Recognition of a DUF3168 domain by a nanobody

A helix face made largely of threonine, alanine and glycine offers a binder few large side chains to grip. This site on a DUF3168 domain-containing protein from Actinomycetes poses that problem, mixing methyl groups, hydroxyls and backbone with neighboring glutamates and loops.

Target: MLAEFRTTIAGALSTVEGVNGYAYRPATPRPGDAWPLLGSLERSEGVSFYVTWRVLIFLPQDERAASDWIDANYEAVVDALEPVGFVDRIEPVALNASGSDQLALQILMRGE

Starting nanobody: EVQLVESGGGLVQPGGSLTLSCAASGFIFSLTMMAWYRQAPGKKRELVAGIFPRGSTRYMDSVKGRFTISRDNAKNSVYLQMNSLRAEDTAVYYCAAFIMQGDKVNTYWGQGTLVTVSS

In silico complex, binder last:
């Protein structure tokens, strides 16, 4: 279930021009590389869990180029993910890897 | 190597039905999520339905209750049963496979099959 959703999210992301979906974070991400992270497993009212995902897209590391990328592409990314799950929020974030901050776009979404 | 061949498109009147088929080869079909997308003139390609390796399904809202995706792992084939067709369903329909190569998930496409719904 989680592995299938991970692959589905990555595949849907790969349908967007300029976006390459990965099941897991690439070792050396390039602008447009995107991957899901498990956010949480949350119990709703009832007996089942629902899953939240943090979908990350590596941005150009120049602030202006990152803003331009988001302006050009965020609607296409959200549209590609809508049939897979519910998109709750889209926001720029800094990833801290190897002691440096890297610009990324985070999409918070629920599966199912 | 990876091949997806769609068939079953054609001209149909509103309210009619069609079954699309996609024959797949060149990958482990039983472990692969398959999907149908469509693209109408002047529009972006959009997901219509998806089916997971274990058989669970997803549908865009406008086709729920009218379209059914299914798979036959013995025949390496995926199907889209389209009922109660409307003019807005007119599009080229594409079979897609989400194939993991390393950690990257690549999307492979067939050539498409045209569905025209008109009086």
């Amino acid at each position: 279930m989680l592995a299938e959703f991970r692959t589905t999210i990555a595949g849907a992301l790969s349908t967007v021009e300029g976006v390459n979906g990965y099941a897991y974070r690439p070792a050396t991400p390039r602008p447009g590389d995107a991957w899901p992270l498990l956010g949480s497993l949350e119990r709703s009212e009832g007996v089942s869990f629902y899953v939240t995902w943090r979908v990350l897209i590596f941005l150009p590391q120049d602030e202006r180029a990152a803003s331009d990328w988001i302006d050009a592409n965020y609607e296409a990314v959200v549209d590609a993910l809508e049939p897979v799950g519910f998109v709750d929020r889209i926001e720029p974030v800094a990833l801290n890897a190897s002691g440096s901050d890297q610009l990324a776009l985070q999409i918070l979404m629920r599966g199912e | 190597e990876v091949q997806l061949v769609e068939s079953g498109g054609g001209l149909v009147q509103p309210g009619g039905s069609l079954t699309l088929s996609c024959a797949a080869s060149g990958f482990i079909f039983s472990l692969t999520m398959m999907a149908w997308y469509r693209q109408a003139p002047g529009k972006k390609r959009e997901l219509v339905a998806g089916i997971f390796p274990r058989g669970s399904t997803r549908y865009m809202d406008s086709v729920k209750g009218r379209f059914t995706i299914s798979r036959d792992n013995a025949k390496n084939s995926v199907y889209l049963q389209m009922n109660s067709l409307r003019a807005e369903d007119t599009a080229v329909y594409y079979c897609a496979a989400f194939i993991m190569q390393g950690d990257k998930v690549n999307t492979y496409w067939g050539q498409g099959t045209l569905v025209t719904v008109s009086s």

All structures and binding effects here are computed, not measured. Numbering runs sequentially along each chain and follows no antibody convention.

Initially, the binder's CDR3 loop forms backbone hydrogen bonds with target Gly21 and Ala23, while CDR1 and CDR2 rest around target Glu4 and Thr8. Each step modifies the baseline, the best design so far, and only improvements carry forward.

With D103L and K104Y together in CDR3, predicted binding comes out weaker than for the baseline. Binder Asp103 makes the backbone bond to target Ala23, and binder Lys104 lies against target Asn20 and Tyr22. The variant cannot be placed reliably, and neither substitution can be blamed alone.

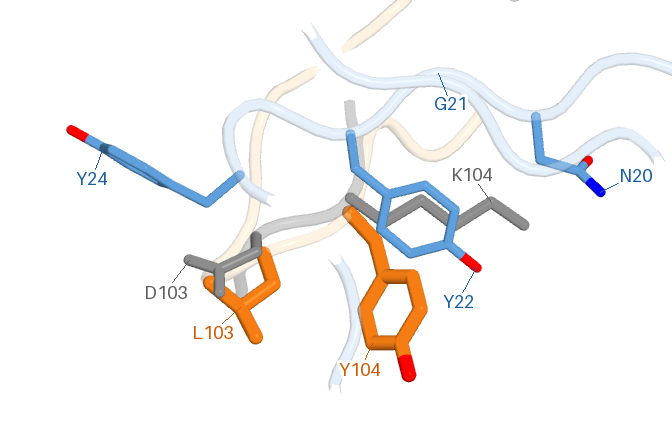
D103L and K104Y near target Asn20, Tyr22 and Tyr24, with old side chains gray, new ones orange and target residues blue. The close-ups each come from a single predicted structure, whose polar contacts are dashed; only those that persist from model to model count as bonds in the text.

Once D103Y is introduced alone, the nanobody becomes a weaker predicted binder. The aspartate rests on target Tyr24, but the variant has no dependable docking geometry, so the cause remains unclear.

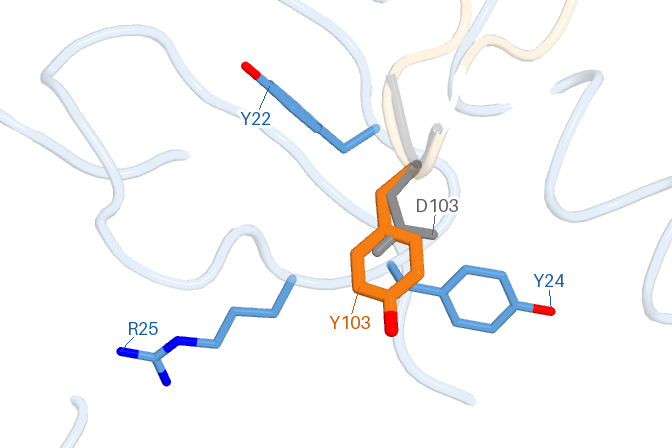
D103Y near target Tyr22, Tyr24 and Arg25.

In the calculations, T107V in CDR3 appears to boost binding, and it is kept. Threonine hydrogen-bonds to the backbone of target Gly11 and touches Thr15, whereas valine simply packs against that glycine. A methyl replaces a hydroxyl, which may have cost more to strip of water than its bond repaid.

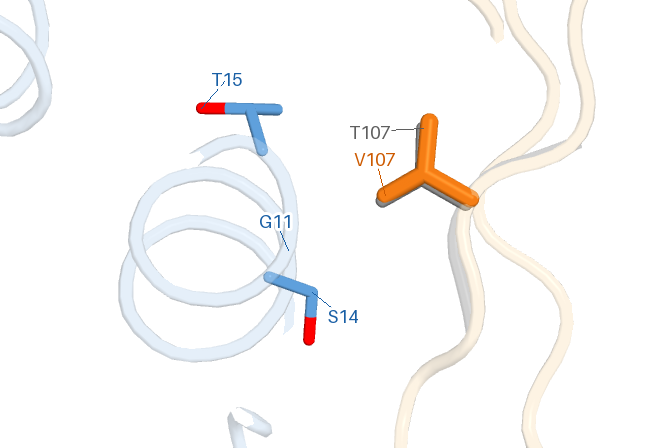
T107V near target Gly11, Ser14 and Thr15.

Versus this new baseline, D103L is predicted to bind equally well and is not adopted. Leucine preserves the bond to target Ala23 and the contact with Tyr24, as suits a link made through the main chain.

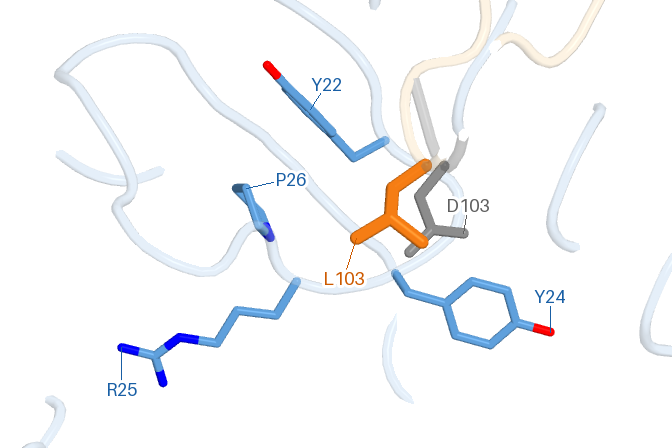
D103L near target Tyr22, Tyr24 and Arg25.

For the CDR3 variant F98G, the predicted strength of binding persists. The phenyl ring covers target Gly11, while the replacement makes no lasting contact, suggesting that the ring contributes little at this stage. The baseline keeps Phe98.

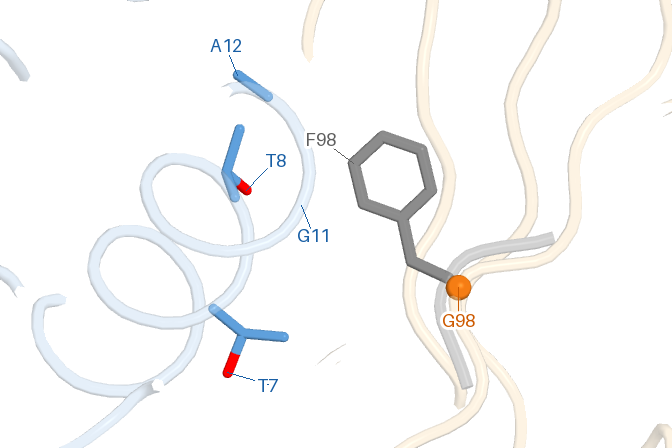
F98G near target Thr7, Thr8 and Gly11.

With M33N in CDR1, computed binding comes out about equal to the baseline. Packing against target Thr8 gives way to hydrogen bonds with Thr8 and the Glu4 backbone. These may merely replace bonds to water, and methionine stays.

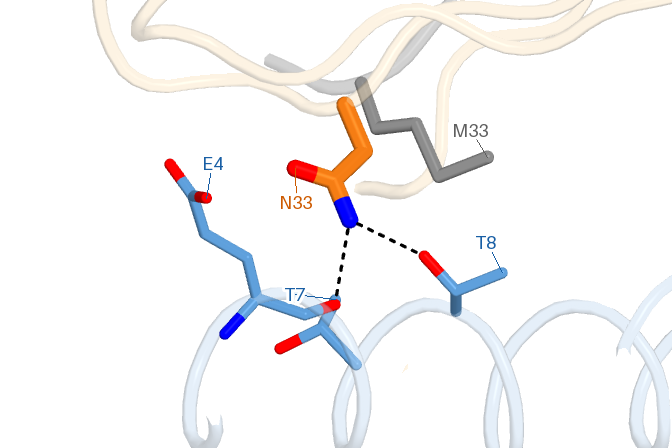
M33N near target Glu4, Thr7 and Thr8.

Once M100E is introduced in CDR3, the nanobody becomes a tighter predicted binder, and the substitution is retained. Methionine only grazes target Thr7 and Ala23, and glutamate only grazes Thr7, so local contacts do not explain the gain. Elsewhere, binder Lys64 forms a salt bridge with target Glu112.

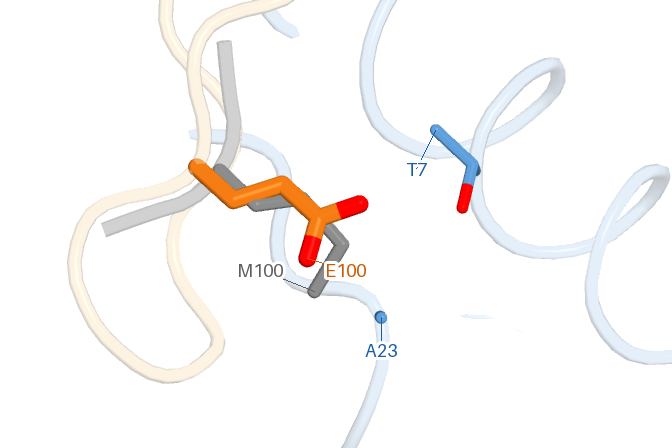
M100E near target Thr7 and Ala23.

As modelled, F98W appears to compromise binding. Binder Phe98 now spans target Thr7, Thr8 and Gly11, whereas tryptophan meets Gly11 and Ala12. The larger ring may shift the nanobody, which also loses its salt bridge to target Glu112.

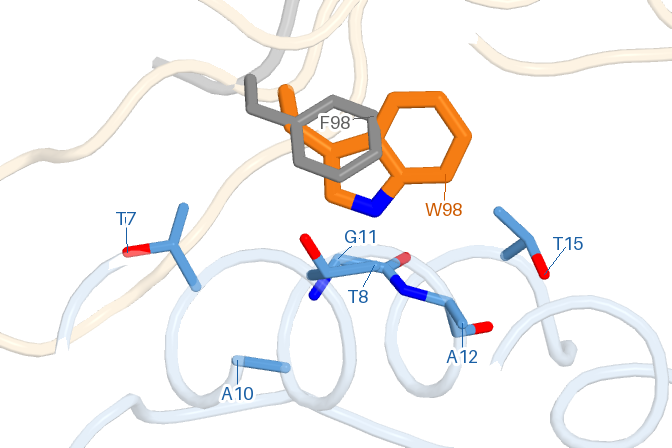
F98W near target Thr7, Thr8, Gly11 and Ala12.

Versus the baseline, V105F in CDR3 is predicted to bind far worse. Valine sits against target Ala10 and Gly11 while its backbone bonds to target Ser14 and Gly21. The variant finds no reliable placement, plausibly because a ring cannot fit where the chains approach so closely.

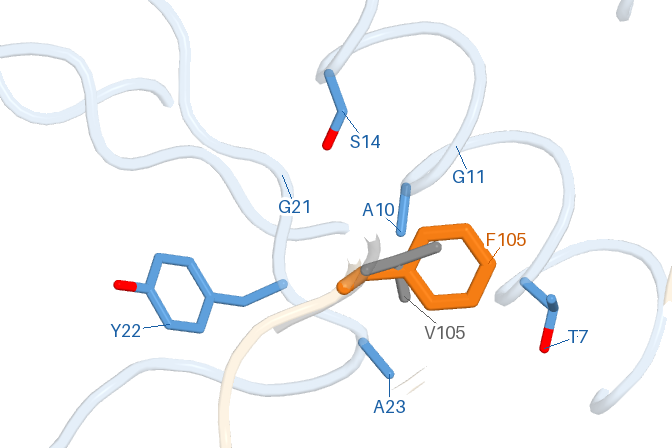
V105F near target Ala10, Gly11, Ser14 and Gly21.

For the CDR2 variant F52L, predicted binding strength shrinks. Phenylalanine contacts target Glu4, but leucine settles on Thr8, and binder Ser56 loses its hydrogen bond to that glutamate. A looser hold on target Glu4 may account for the decline.

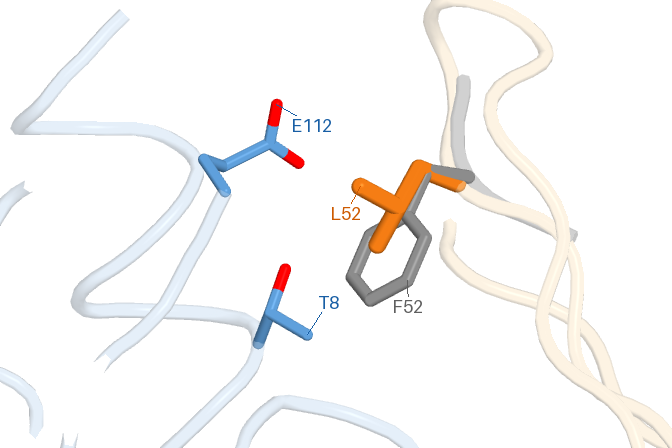
F52L near target Thr8 and Glu112, with the old binder superimposed on the new pose.

With V105Q, computed binding comes out far weaker than for the baseline. Glutamine keeps both backbone bonds and the packing against target Ala10 and Gly11, although binder Phe98 and Val107 lose contacts with the helix. Burying a longer, polar side chain is the likely cost.

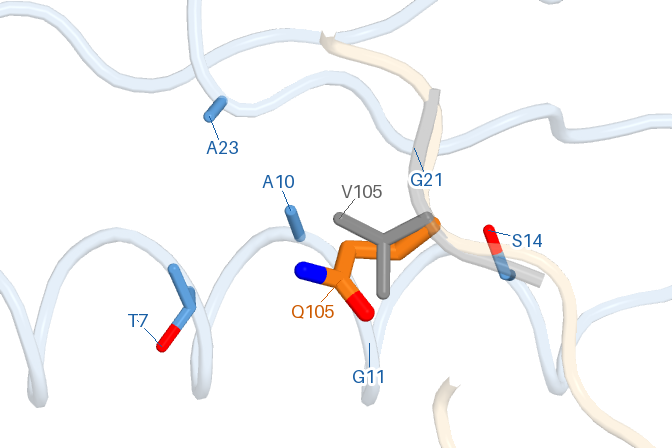
V105Q near target Ala10, Gly11, Ser14 and Gly21.

Once R58Y is introduced in CDR2, the nanobody becomes a weaker predicted binder. The side chain moves from target Phe5 to Thr8, and binder Lys64 parts from target Glu112. The ring's new contact may be too little to offset the losses.

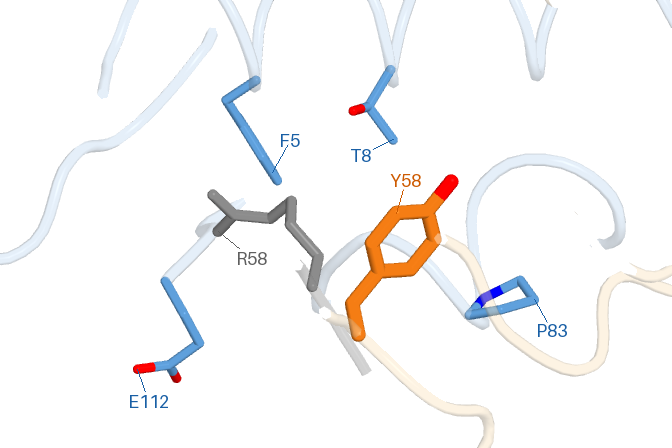
R58Y near target Phe5, Thr8, Pro83 and Glu112.

By calculation, V107Y appears to compromise binding severely. Valine lies directly on target Gly11, and the tyrosine variant yields no trustworthy complex. Packing over glycine brings the chains close, probably leaving no room for a phenol ring.

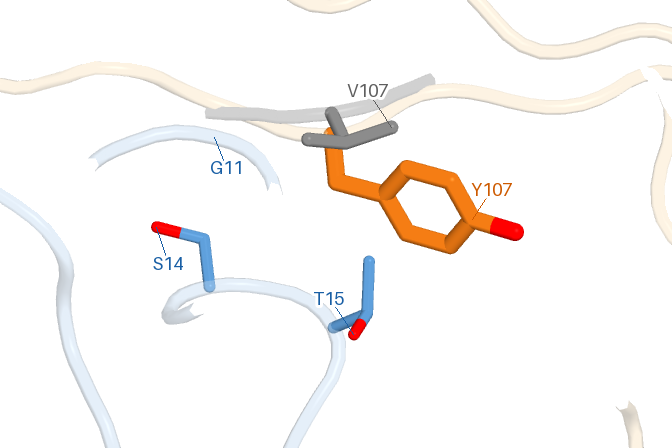
V107Y near target Gly11, Ser14 and Thr15.

Versus the baseline, F52T is predicted to bind better and is carried forward. Threonine keeps the packing against target Glu4 and adds a hydrogen bond, while the backbone of binder Arg54 also bonds to that glutamate. A short hydroxyl side chain seems to let CDR2 gather around the carboxylate.

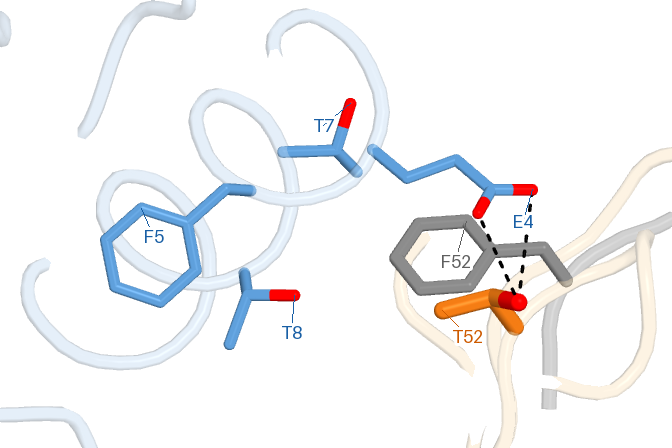
F52T near target Glu4, Phe5 and Thr8.

For the V107T reversion, predicted binding strength shrinks sharply. Valine now touches target Gly11, Ser14 and Thr15, whereas threonine regains the bond to the glycine backbone but packs only against Thr15. This reinforces the inference that nonpolar coverage outweighs that bond.

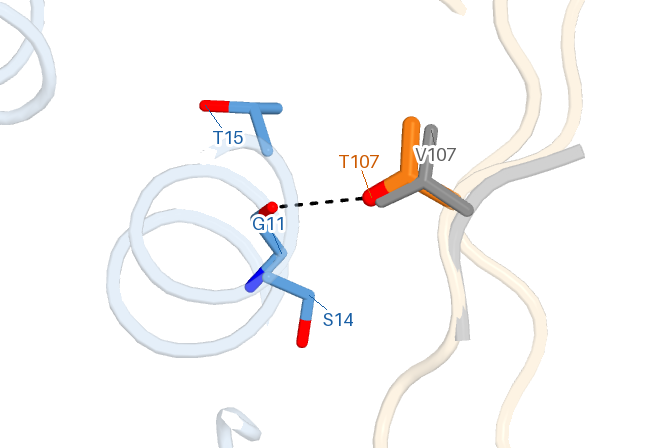
V107T near target Gly11, Ser14 and Thr15.

With T52N, modelled binding comes out weaker than for the baseline. Asparagine still touches and hydrogen-bonds to target Glu4, but the backbone bond from binder Arg54 disappears. The longer amide may hold the glutamate out of position.

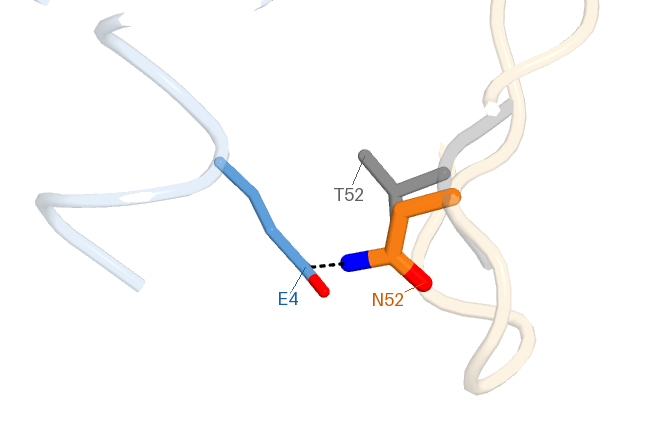
T52N near target Glu4.

Once D103F is introduced, predicted binding becomes neither tighter nor weaker, and aspartate stays. The backbone bond to target Ala23 and the contact with Tyr24 survive. Ring size alone therefore seems not to explain the tyrosine result, which arises in a different baseline.

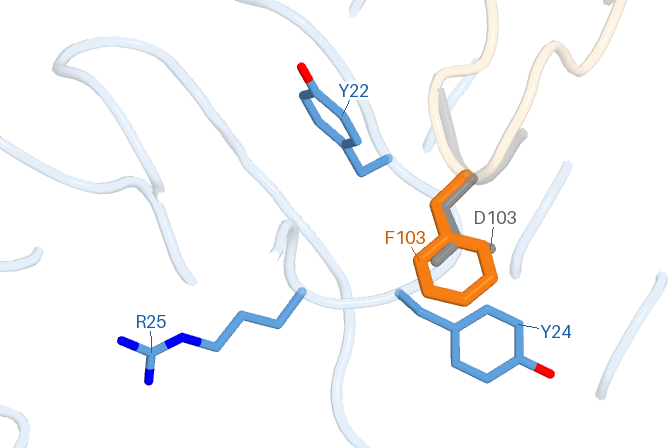
D103F near target Tyr22, Tyr24 and Arg25.

In the calculations, R54S in CDR2 appears to boost binding, and it joins the baseline. Serine retains the backbone bond to target Glu4 and replaces arginine's packing with a side-chain hydrogen bond. A well-placed hydroxyl apparently serves better than a positive charge that forms no salt bridge.

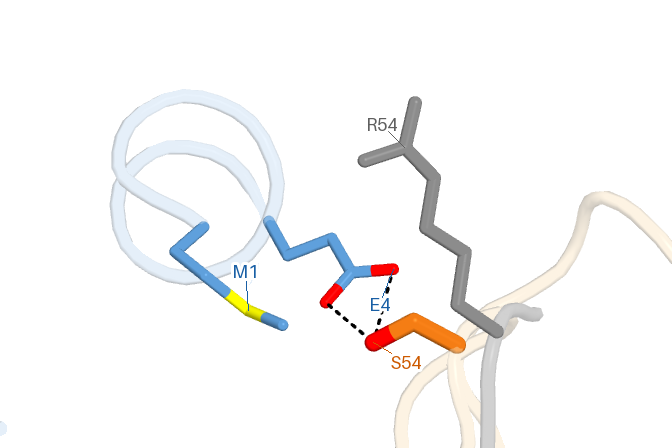
R54S near target Met1 and Glu4.

Versus the baseline, M33V with R58F is predicted to bind better, and both are kept. Binder residue 33 shifts from target Thr8 to Thr7. At binder position 58, arginine's contact with target Phe5 and bond to the Val84 backbone give way to a ring spanning target Thr8, Pro83 and Val84. Binder Met60 also reaches that proline, and the backbone of binder Asp61 bonds to target Glu82, though this brings like charges together. Broader nonpolar packing may explain the gain, but neither substitution can be credited alone.

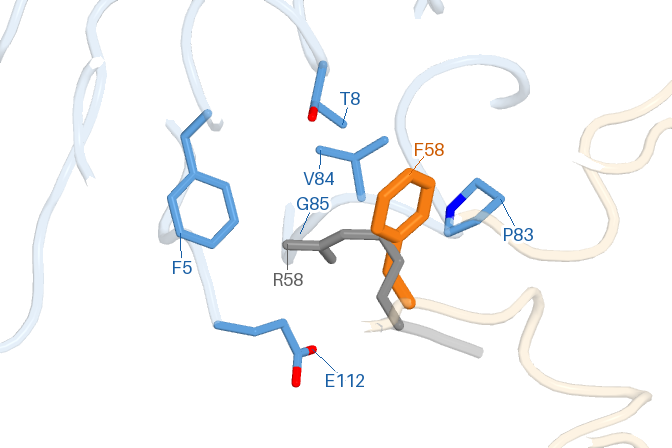
R58F near target Phe5, Thr8, Pro83 and Val84.

The best design overall carries M33V, F52T, R54S, R58F, M100E and T107V. It is predicted to bind far better than the starting nanobody, with a confidently modelled interface.

Final nanobody: EVQLVESGGGLVQPGGSLTLSCAASGFIFSLTVMAWYRQAPGKKRELVAGITPSGSTFYMDSVKGRFTISRDNAKNSVYLQMNSLRAEDTAVYYCAAFIEQGDKVNVYWGQGTLVTVSS

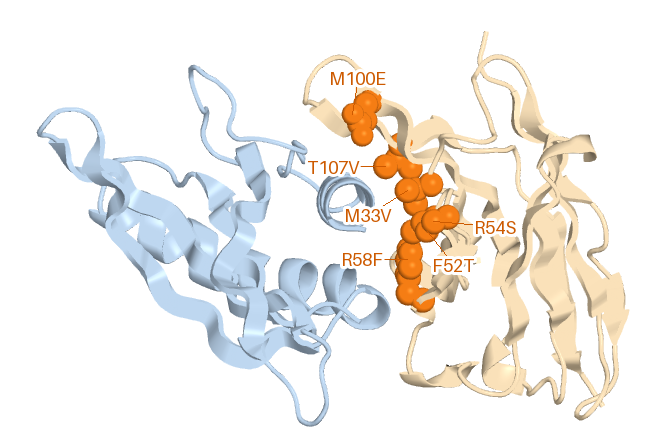
The final complex, with the target pale blue, the binder pale orange and side chains that differ from the start as orange spheres.

The predictions favor compact nonpolar side chains over target Gly11, namely valine at binder positions 105 and 107, where the aromatic and polar replacements tried cause the largest losses. Binder Phe98 covers the adjoining helix and fares better than tryptophan, although glycine is tolerated in an earlier baseline. CDR3 holds target Gly21 and Ala23 through its backbone, and nonpolar side chains at binder position 103 add nothing. Glutamate is preferred to methionine at binder position 100, where it ultimately hydrogen-bonds to target Thr7.

Around target Glu4, the predictions favor short hydroxyl donors, binder Thr52 and Ser54, over the longer side chains tried. Binder Val33 and Phe58 are favored as a pair, the valine on target Thr7 and the ring on target Pro83 and Val84. Above all, they advise against bulk or buried polarity where the binder's two CDR3 valines meet the helix, even when a hydrogen bond is on offer.